The target is a biotin/lipoyl-containing protein from Actinomycetes, or possibly one domain of it. The site is a surface of beta strands and adjoining loops that mixes exposed hydrophobic side chains with charged ones.

The target sequence is MKNEVVVPELGEGVTDGFVVVWLKEVGETIDAGEGLVEVMTDKANVEVPAPSSGTLAEILVEADMRVKVGQTLAVIDSSS

The binder is a nanobody, and it starts as QVQLVESGGGLAQAGGSLRLSCAASGRTSSILVMAWFRQPPGKEREFVAAGFWRSGSAYYADSVKGRFTISRDNAKNTVYLQMNSLKPEDTAVYYCAAEVDRGGLRRNYFDYWGQGTQVTVSS

Computed backbone of the complex, before any changes:
């Protein structure tokens, strides 16, 4: 089962941000709620949590790239 | 470890310009982002601008967009904040901060901070 990791709401009036750094690598086992990636905005830095447990299958947006709220950042493979 | 030293603050007139410098030393190869924050008198510290170390991408608070420019001299490990069209509300202590890649699961945002440099803009 594949789950998309999306940019969450980043604060009132904030529509975009930048990927600062990925905290996990493709192929790494992850637990739900674990921080996957740090996104910086003009209001705050946000650590985006894993929506599900599984394996980080794909990273879609590299560090230093601009992202928008709701944009897919990565795919988790939650096969069991 | 990274050390940050700001300079270039001072007194300016409204409409004037100042250029702040932030010299980084130590393990500068681990830096991911260099940013400027400011603390106006009697207010909480707020974000001003950030520059990404590798890509050169920049991000600005709405209040300074179009007036301030962040840049870097790679050879000198120095980040600059060019402040144009200064306003009295830009009066603050300006701090340089760096976020570094620690390779760990837990980290603080912006690991290292300078001592701050005063900018005063009179009408």
């Amino acid at each position: 089962m594949k789950n998309e990791v999306v940019v969450p709401e980043l604060g009132e009036g904030v529509t975009d941000g930048f990927v600062v750094v990925w905290l996990k690598e493709v192929g790494e086992t992850i637990d739900a709620g674990e921080g996957l990636v740090e996104v910086m905005t003009d209001k705050a830095n946000v650590e985006v949590p894993a929506p599900s447990s599984g394996t980080l299958a794909e990273i879609l947006v590299e560090a230093d790239m601009r992202v928008k709220v709701g944009q897919t950042l990565a795919v988790i493979d939650s096969s069991s | 470890q990274v050390q940050l030293v700001e300079s270039g603050g001072g007194l300016a007139q409204a409409g004037g310009s100042l250029r702040l410098s932030c010299a980084a030393s130590g393990r500068t190869s681990s830096i991911l982002v260099m940013a400027w924050f400011r603390q106006p008198p009697g207010k909480e510290r707020e974000f001003v601008a950030a520059g990404f170390w590798r890509s050169g991408s920049a991000y600005y608070a709405d209040s300074v967009k179009g007036r301030f420019t962040i840049s870097r001299d790679n050879a000198k490990n120095t980040v600059y904040l060019q402040m144009n069209s200064l306003k009295p509300e830009d009066t603050a202590v300006y701090y340089c901060a760096a976020e570094v890649d620690r390779g760990g699961l837990r980290r603080n945002y912006f690991d290292y901070w300078g001592q701050g440099t005063q900018v005063t803009v009179s009408s």

Numbering runs sequentially along each chain and follows no antibody scheme. All the structures and binding effects here are computed, and none is measured in a laboratory. Each step makes substitutions in the incumbent, the best design so far. At first that is the starting nanobody, which the model cannot place confidently on the target.

In the variant with V33I, S55Y and Y59R, predicted recognition of the target is poorer. The substitutions enlarge a CDR1 side chain and, in CDR2, add one aromatic ring and trade another for a positive charge. Neither design docks convincingly, so contacts cannot explain the difference.

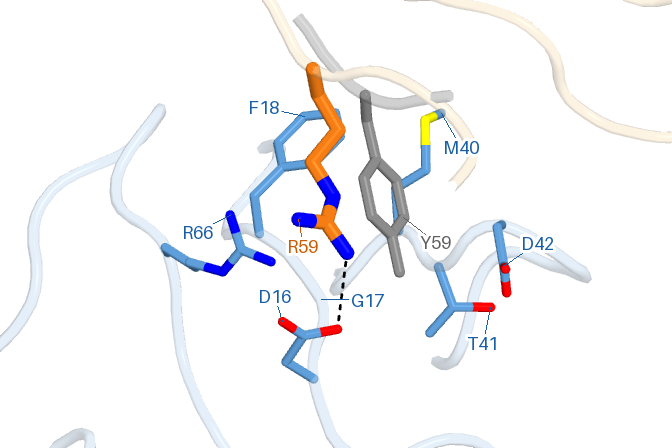
Y59R beside the target's Phe18, Met40 and Asp42, with the old side chain gray, the new one orange and target residues blue. Dashes in these pictures mark polar contacts in a single prediction; a bond that most other predictions lack is treated as absent in the text.

Given R54F and S57L, the nanobody is predicted to bind worse. Both make CDR2 more hydrophobic, but added grease helps only where it meets a complementary surface, and there is still no reliable pose. The starting design stays.

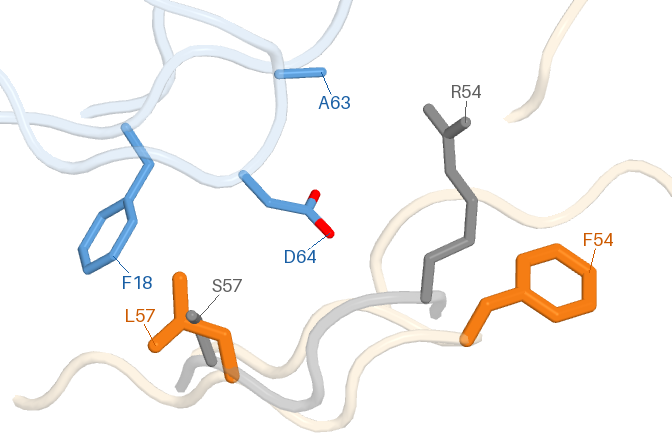
S57L and R54F with the target's Phe18, Ala63 and Asp64.

With A58T, Y59W and E99I, computed binding is far stronger than the incumbent's, and a defined complex appears. In CDR2, Trp59 lies against the target's Phe18, Met40, Thr41 and Asp42, while Thr58 only grazes Phe18. In CDR3, Ile99 rests on the target's Val20. A broad indole plausibly suits this exposed patch, and isoleucine is a more natural neighbour for valine than a carboxylate that must shed its water. The three cannot be credited separately, and all are carried forward.

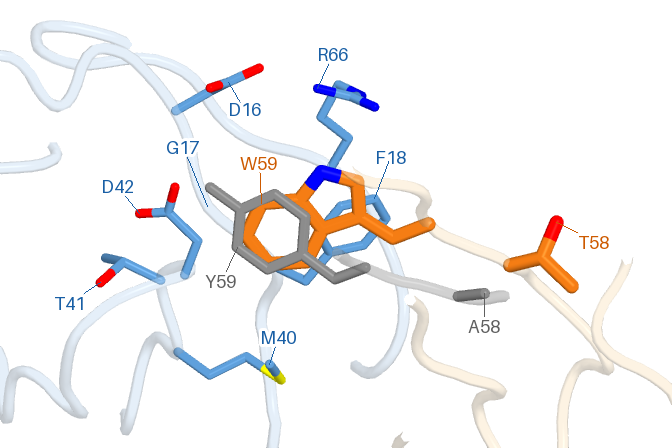
Y59W and A58T with the target's Phe18, Met40, Thr41 and Asp42.

L105K and Y109W, both in CDR3, yield a looser binder in the prediction. Position 105 merely brushes the target's Glu38, as leucine or as lysine. Tyr109 hydrogen-bonds to the target backbone at Thr41, Asp42 and Lys43. Tryptophan still packs along that loop and keeps the main-chain bond to the target's Asn45, but loses those side-chain bonds. I suspect the missing hydroxyl, and the incumbent stands.

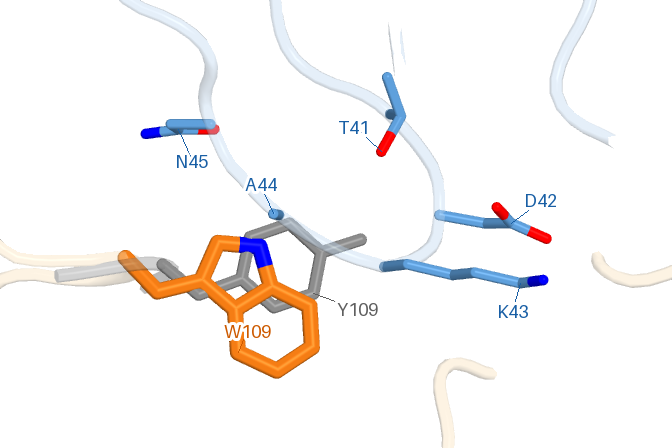
Y109W with the target's Thr41 through Asn45.

W59Y, N108E and Y109E are expected to make the nanobody a far looser binder. No dependable pose remains. The indole covering the target's Phe18 and Met40 shrinks, the ring that holds its Thr41 loop disappears, and CDR3 gains two negative charges facing an already acidic protein. Any of these could contribute, and none is kept.

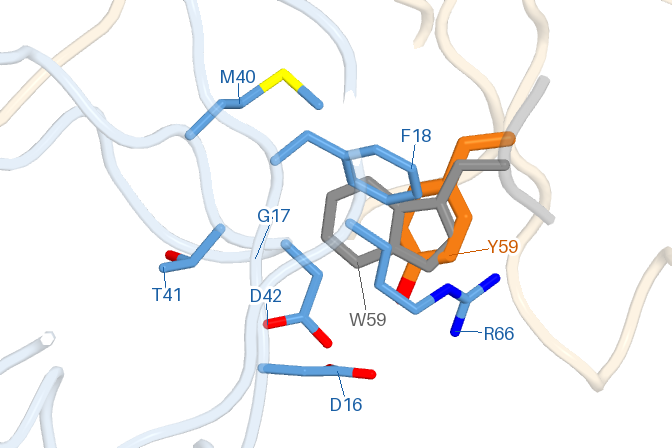
W59Y with the target's Phe18, Met40, Thr41 and Asp42.

Relative to the incumbent, G51Y and L105K seem to favor complex formation in the model. Position 51, in CDR2, makes no persistent target contact before or after. Lys105 now lightly touches the target's Glu47, whereas leucine brushed Glu38. Charge attraction may help, or Tyr51 may support its own loop, but such thin contacts do not settle it. Both are kept. Since L105K also appeared in a losing pair, its companions evidently matter.

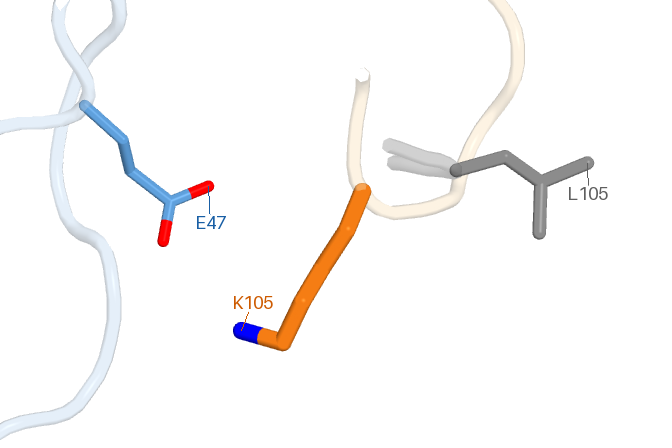
L105K with the target's Glu47.

In the variant with F52G, S57D and N108L, modelled recognition is better. In CDR2, Phe52 had packed against the target's Phe18, Met40 and Asp64, and glycine leaves only glancing contact. Ser57 scarcely reached the target's Asp64, whereas Asp57 packs against its Phe18 and Arg66 and hydrogen-bonds to the Arg66 backbone. In CDR3, Leu108 makes a main-chain bond to the target's Asn45, which asparagine only skimmed.

The interface also shifts. In CDR1, Leu32 reaches the target's Ala63 and Asp64, and Val33 reaches Phe18. In exchange, the nanobody gives up a hydrogen bond from Ser55 to Asp64, along with packing of Trp59 on Met40 and Tyr109 on Asp42. My reading is that removing the ring lets it settle differently, with the aspartate well suited to a spot beside arginine. This trio joins the incumbent.

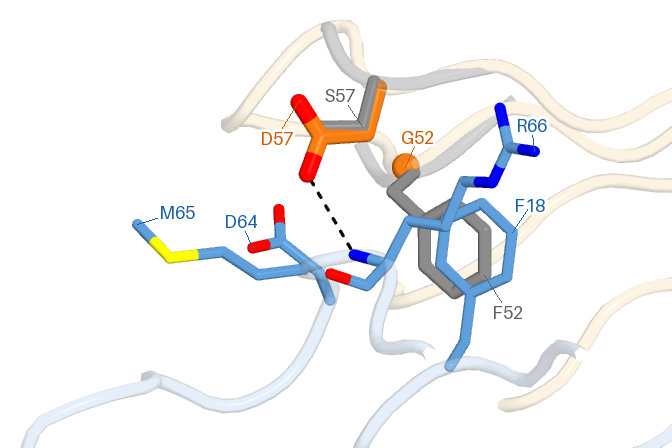
F52G and S57D with the target's Phe18, Asp64 and Arg66, the old binder superposed on the new pose.

Given G52F, D57N and W59Y, the nanobody is expected to bind far worse. Phe52 recovers its old contacts, but Leu32 and Val33 lose theirs. Asn57 bonds to the target backbone at Asp64 instead of Arg66. Trp59 had spanned the target's Asp16, Gly17, Phe18, Thr41, Asp42 and Arg66, while tyrosine covers just Phe18 and Met40. A new salt bridge from the nanobody's Arg107 to the target's Glu38 does not rescue the variant.

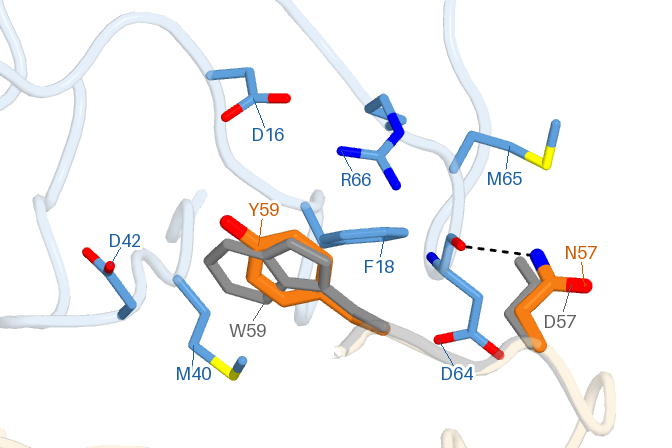
W59Y and D57N with the target's Phe18, Met40, Asp64 and Arg66, the old binder superposed on the new pose.

With D57P and F110P, predicted binding is much weaker than the incumbent's, and the model no longer settles on a complex. Proline cannot reproduce the aspartate's bond to the target's Arg66, and in CDR3 it removes the ring that rests on the target's Met40. It also restricts the backbone, so either loop may be distorted.

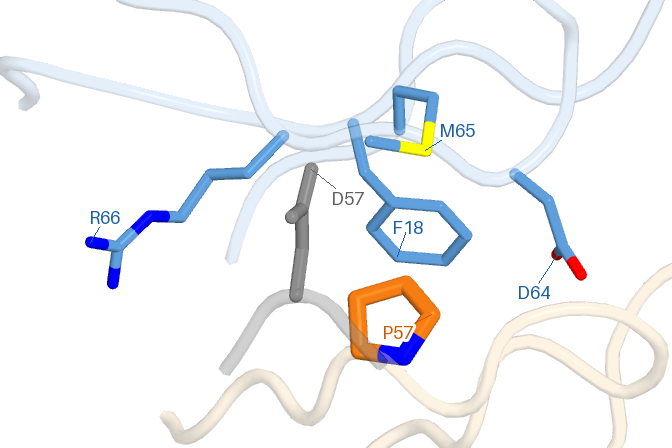
D57P with the target's Phe18, Asp64 and Arg66.

L32E, D57M and K105H yield a far looser binder in the model, with no trustworthy pose. Glutamate brings a negative charge to where Leu32 packs beside the target's Asp64, and methionine has no carboxylate to offer Arg66. In the incumbent, Lys105 lies on the target's Leu23 and forms a salt bridge with Glu47, which a shorter, mostly neutral histidine would struggle to maintain.

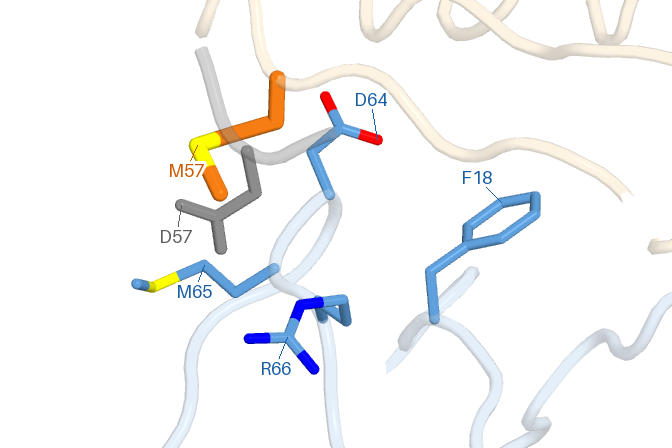
D57M with the target's Phe18, Asp64 and Arg66.

D57N and W59Y are predicted to make the nanobody a much looser binder. Asn57 again trades the target's Arg66 for Asp64. Tyr59 hydrogen-bonds to the target's Asp16 and packs fairly widely, but lacks the indole's contacts with Thr41 and Asp42. Leu32 lets go of the target, and the nanobody's Ala50 leaves Phe18. Gly52 is untouched here, so glycine alone does not secure the incumbent's arrangement.

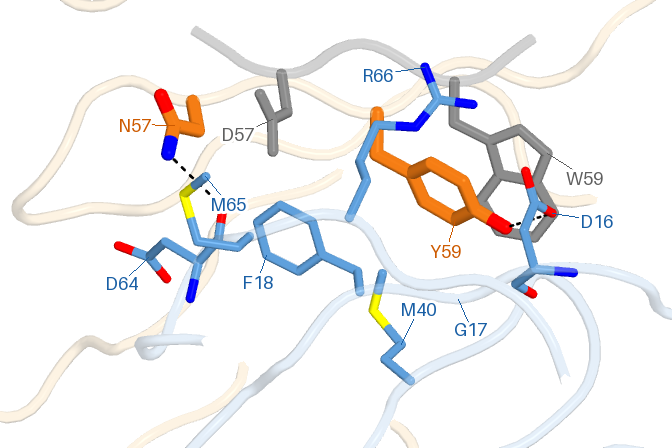
W59Y and D57N with the target's Asp16, Phe18, Asp64 and Arg66.

Relative to the incumbent, G52F and W59Y seem to strongly disfavor complex formation in the prediction. Phe52 returns to the target's Phe18, Met40 and Asp64, and Leu32 and Val33 again lose their packing. Tyr59 bonds to the target's Asp16 backbone but packs only on Phe18 and Thr41. Neither retaining Asp57 nor gaining a salt bridge from Arg106 to the target's Glu38 makes up the difference.

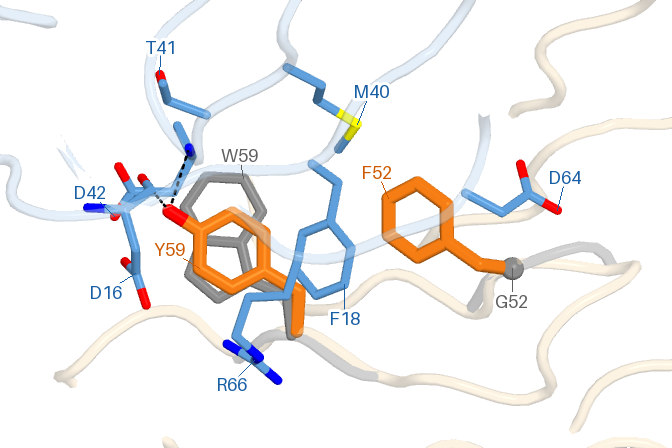
W59Y and G52F with the target's Asp16, Phe18, Met40 and Asp64, the old binder superposed on the new pose.

In the variant with L32T, W59Y and Y109W, computed recognition is far poorer. Threonine only skims the target's Val20 and Asp64, giving up leucine's packing on Ala63 and Asp64. Tyr59 covers the target's Asp16, Phe18 and Arg66, a smaller footprint than the indole's. Trp109 keeps a hydrogen bond to the target's Thr41 backbone but loses those to Asp42, Lys43 and Asn45. Three separate holds apparently loosen together.

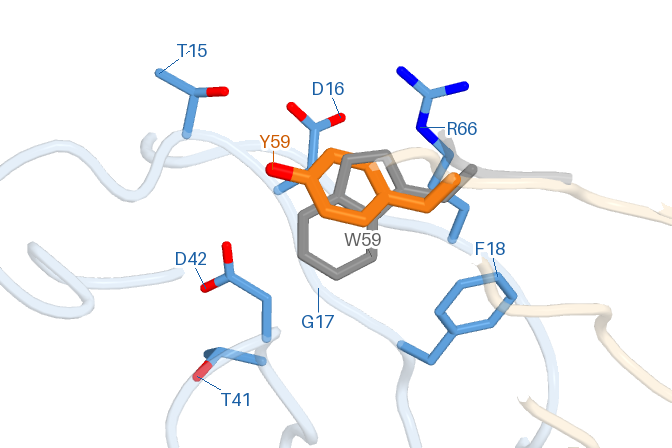
W59Y with the target's Asp16, Phe18, Thr41, Asp42 and Arg66.

Given A50L, Y51M and G104F, the nanobody is predicted to bind far worse, and its placement becomes uncertain. Ala50 already packs on the target's Phe18, so leucine may not fit. Tyr51 only brushes that ring, leaving methionine's effect unclear. Gly104, in CDR3, just reaches the target's Val21 and Leu23, and phenylalanine could crowd them or cost the loop a conformation it needs.

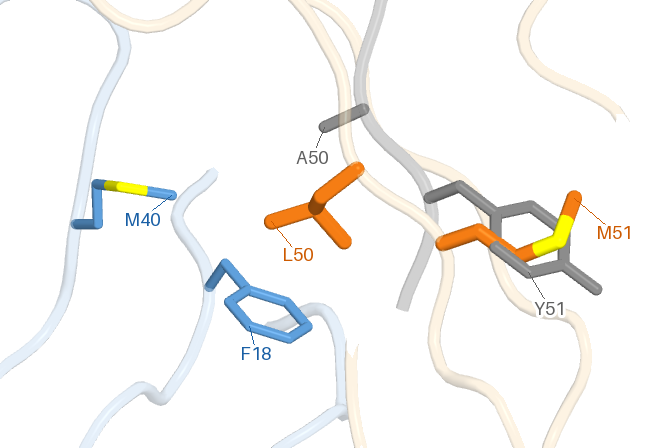
A50L and Y51M with the target's Phe18 and Met40.

With L32V, G52Q and T58N, predicted binding falls far below the incumbent's, and no convincing complex emerges. Valine may be too short to reach the target's Ala63 and Asp64, while glutamine adds polar bulk near its Phe18. Thr58 bonds to the target's Arg66 through its main chain, so any effect of asparagine is probably indirect.

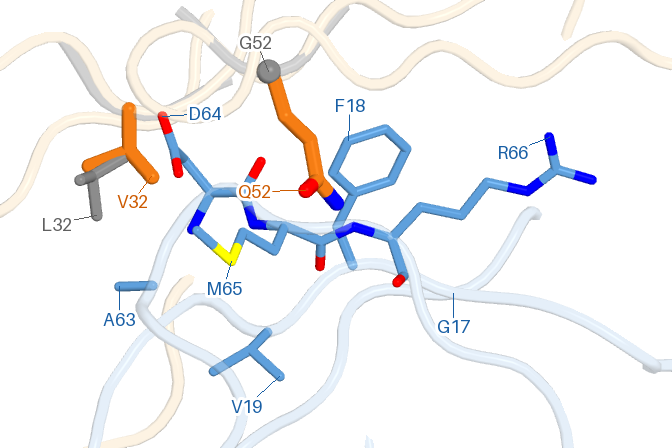
L32V and G52Q with the target's Phe18, Ala63 and Asp64, the variant superposed on the earlier design's pose.

L32S, G52Q and D57R are predicted to yield a much looser binder, again without a secure pose. Serine strips away leucine's packing surface, and glutamine fills the space that glycine leaves. Arginine reverses the charge beside the target's Arg66, where repulsion is a reasonable suspect.

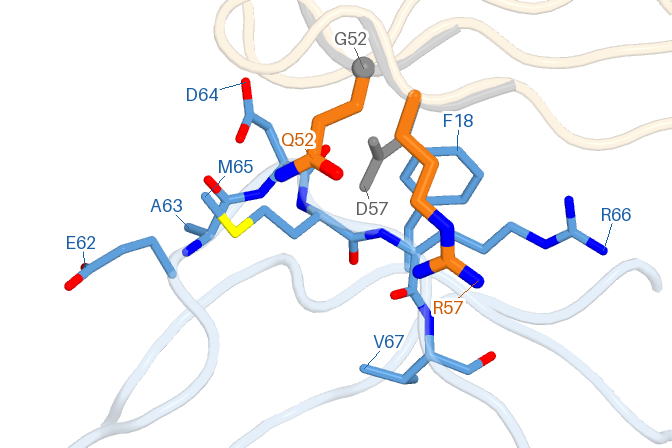
D57R and G52Q with the target's Phe18, Asp64 and Arg66, the variant superposed on the earlier design's pose.

G52A, S55H and R106S are expected to make the nanobody a far looser binder, and the model cannot place it reliably. Even a methyl at position 52 may restrict CDR2. Ser55 nestles against the target's Asp64 with backbone hydrogen bonds that a bulkier histidine could disturb. Arg106, in CDR3, lies across the target's Val20, Val21 and Glu38, a surface serine is too short to cover.

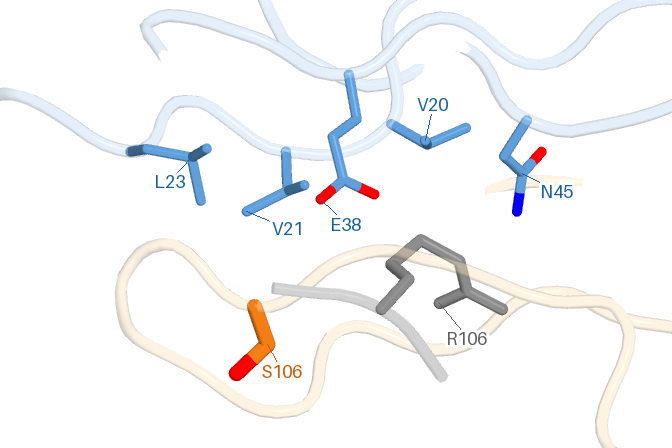
R106S with the target's Val20, Val21 and Glu38, the variant superposed on the earlier design's pose.

The best design overall is therefore the incumbent carrying G51Y, F52G, S57D, A58T, Y59W, E99I, L105K and N108L. It has a confidently modelled interface and is predicted to bind far better than the starting nanobody.

Its sequence is QVQLVESGGGLAQAGGSLRLSCAASGRTSSILVMAWFRQPPGKEREFVAAYGWRSGDTWYADSVKGRFTISRDNAKNTVYLQMNSLKPEDTAVYYCAAIVDRGGKRRLYFDYWGQGTQVTVSS

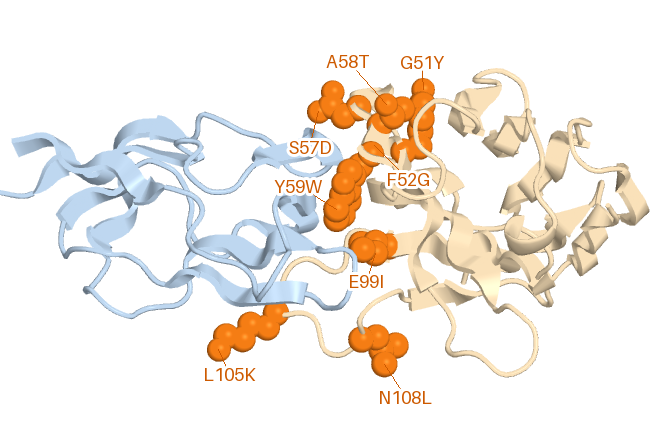
The final complex, with the target pale blue, the binder pale orange and side chains that differ from the start as orange spheres.

Because the substitutions came in groups, the preferences at individual positions remain inferences. The predictions favor a binder that covers the target's Phe18, Val20 and Met40 and hydrogen-bonds to the exposed backbone around them. In CDR2, that means a broad tryptophan at 59, small residues at 50, 52 and 55, and aspartate at 57 beside the target's Arg66. In CDR1, it means leucine at 32 to reach the target's Ala63 and Asp64.

In CDR3, the predictions favor hydrophobic Ile99 and Phe110 over the target's Val20 and Met40, and Tyr109 for its polar grip on the loop from Thr41 to Lys43. The long, basic Lys105 and Arg106 suit the target's Glu47 and Glu38 and the nonpolar residues beside them. The predictions argue against tyrosine at 59, added bulk at 50 or 52, shorter or acidic residues at 32, loss of the carboxylate at 57 or the phenol at 109, and proline at contact positions. An extra salt bridge is not expected to compensate for disrupting this fit.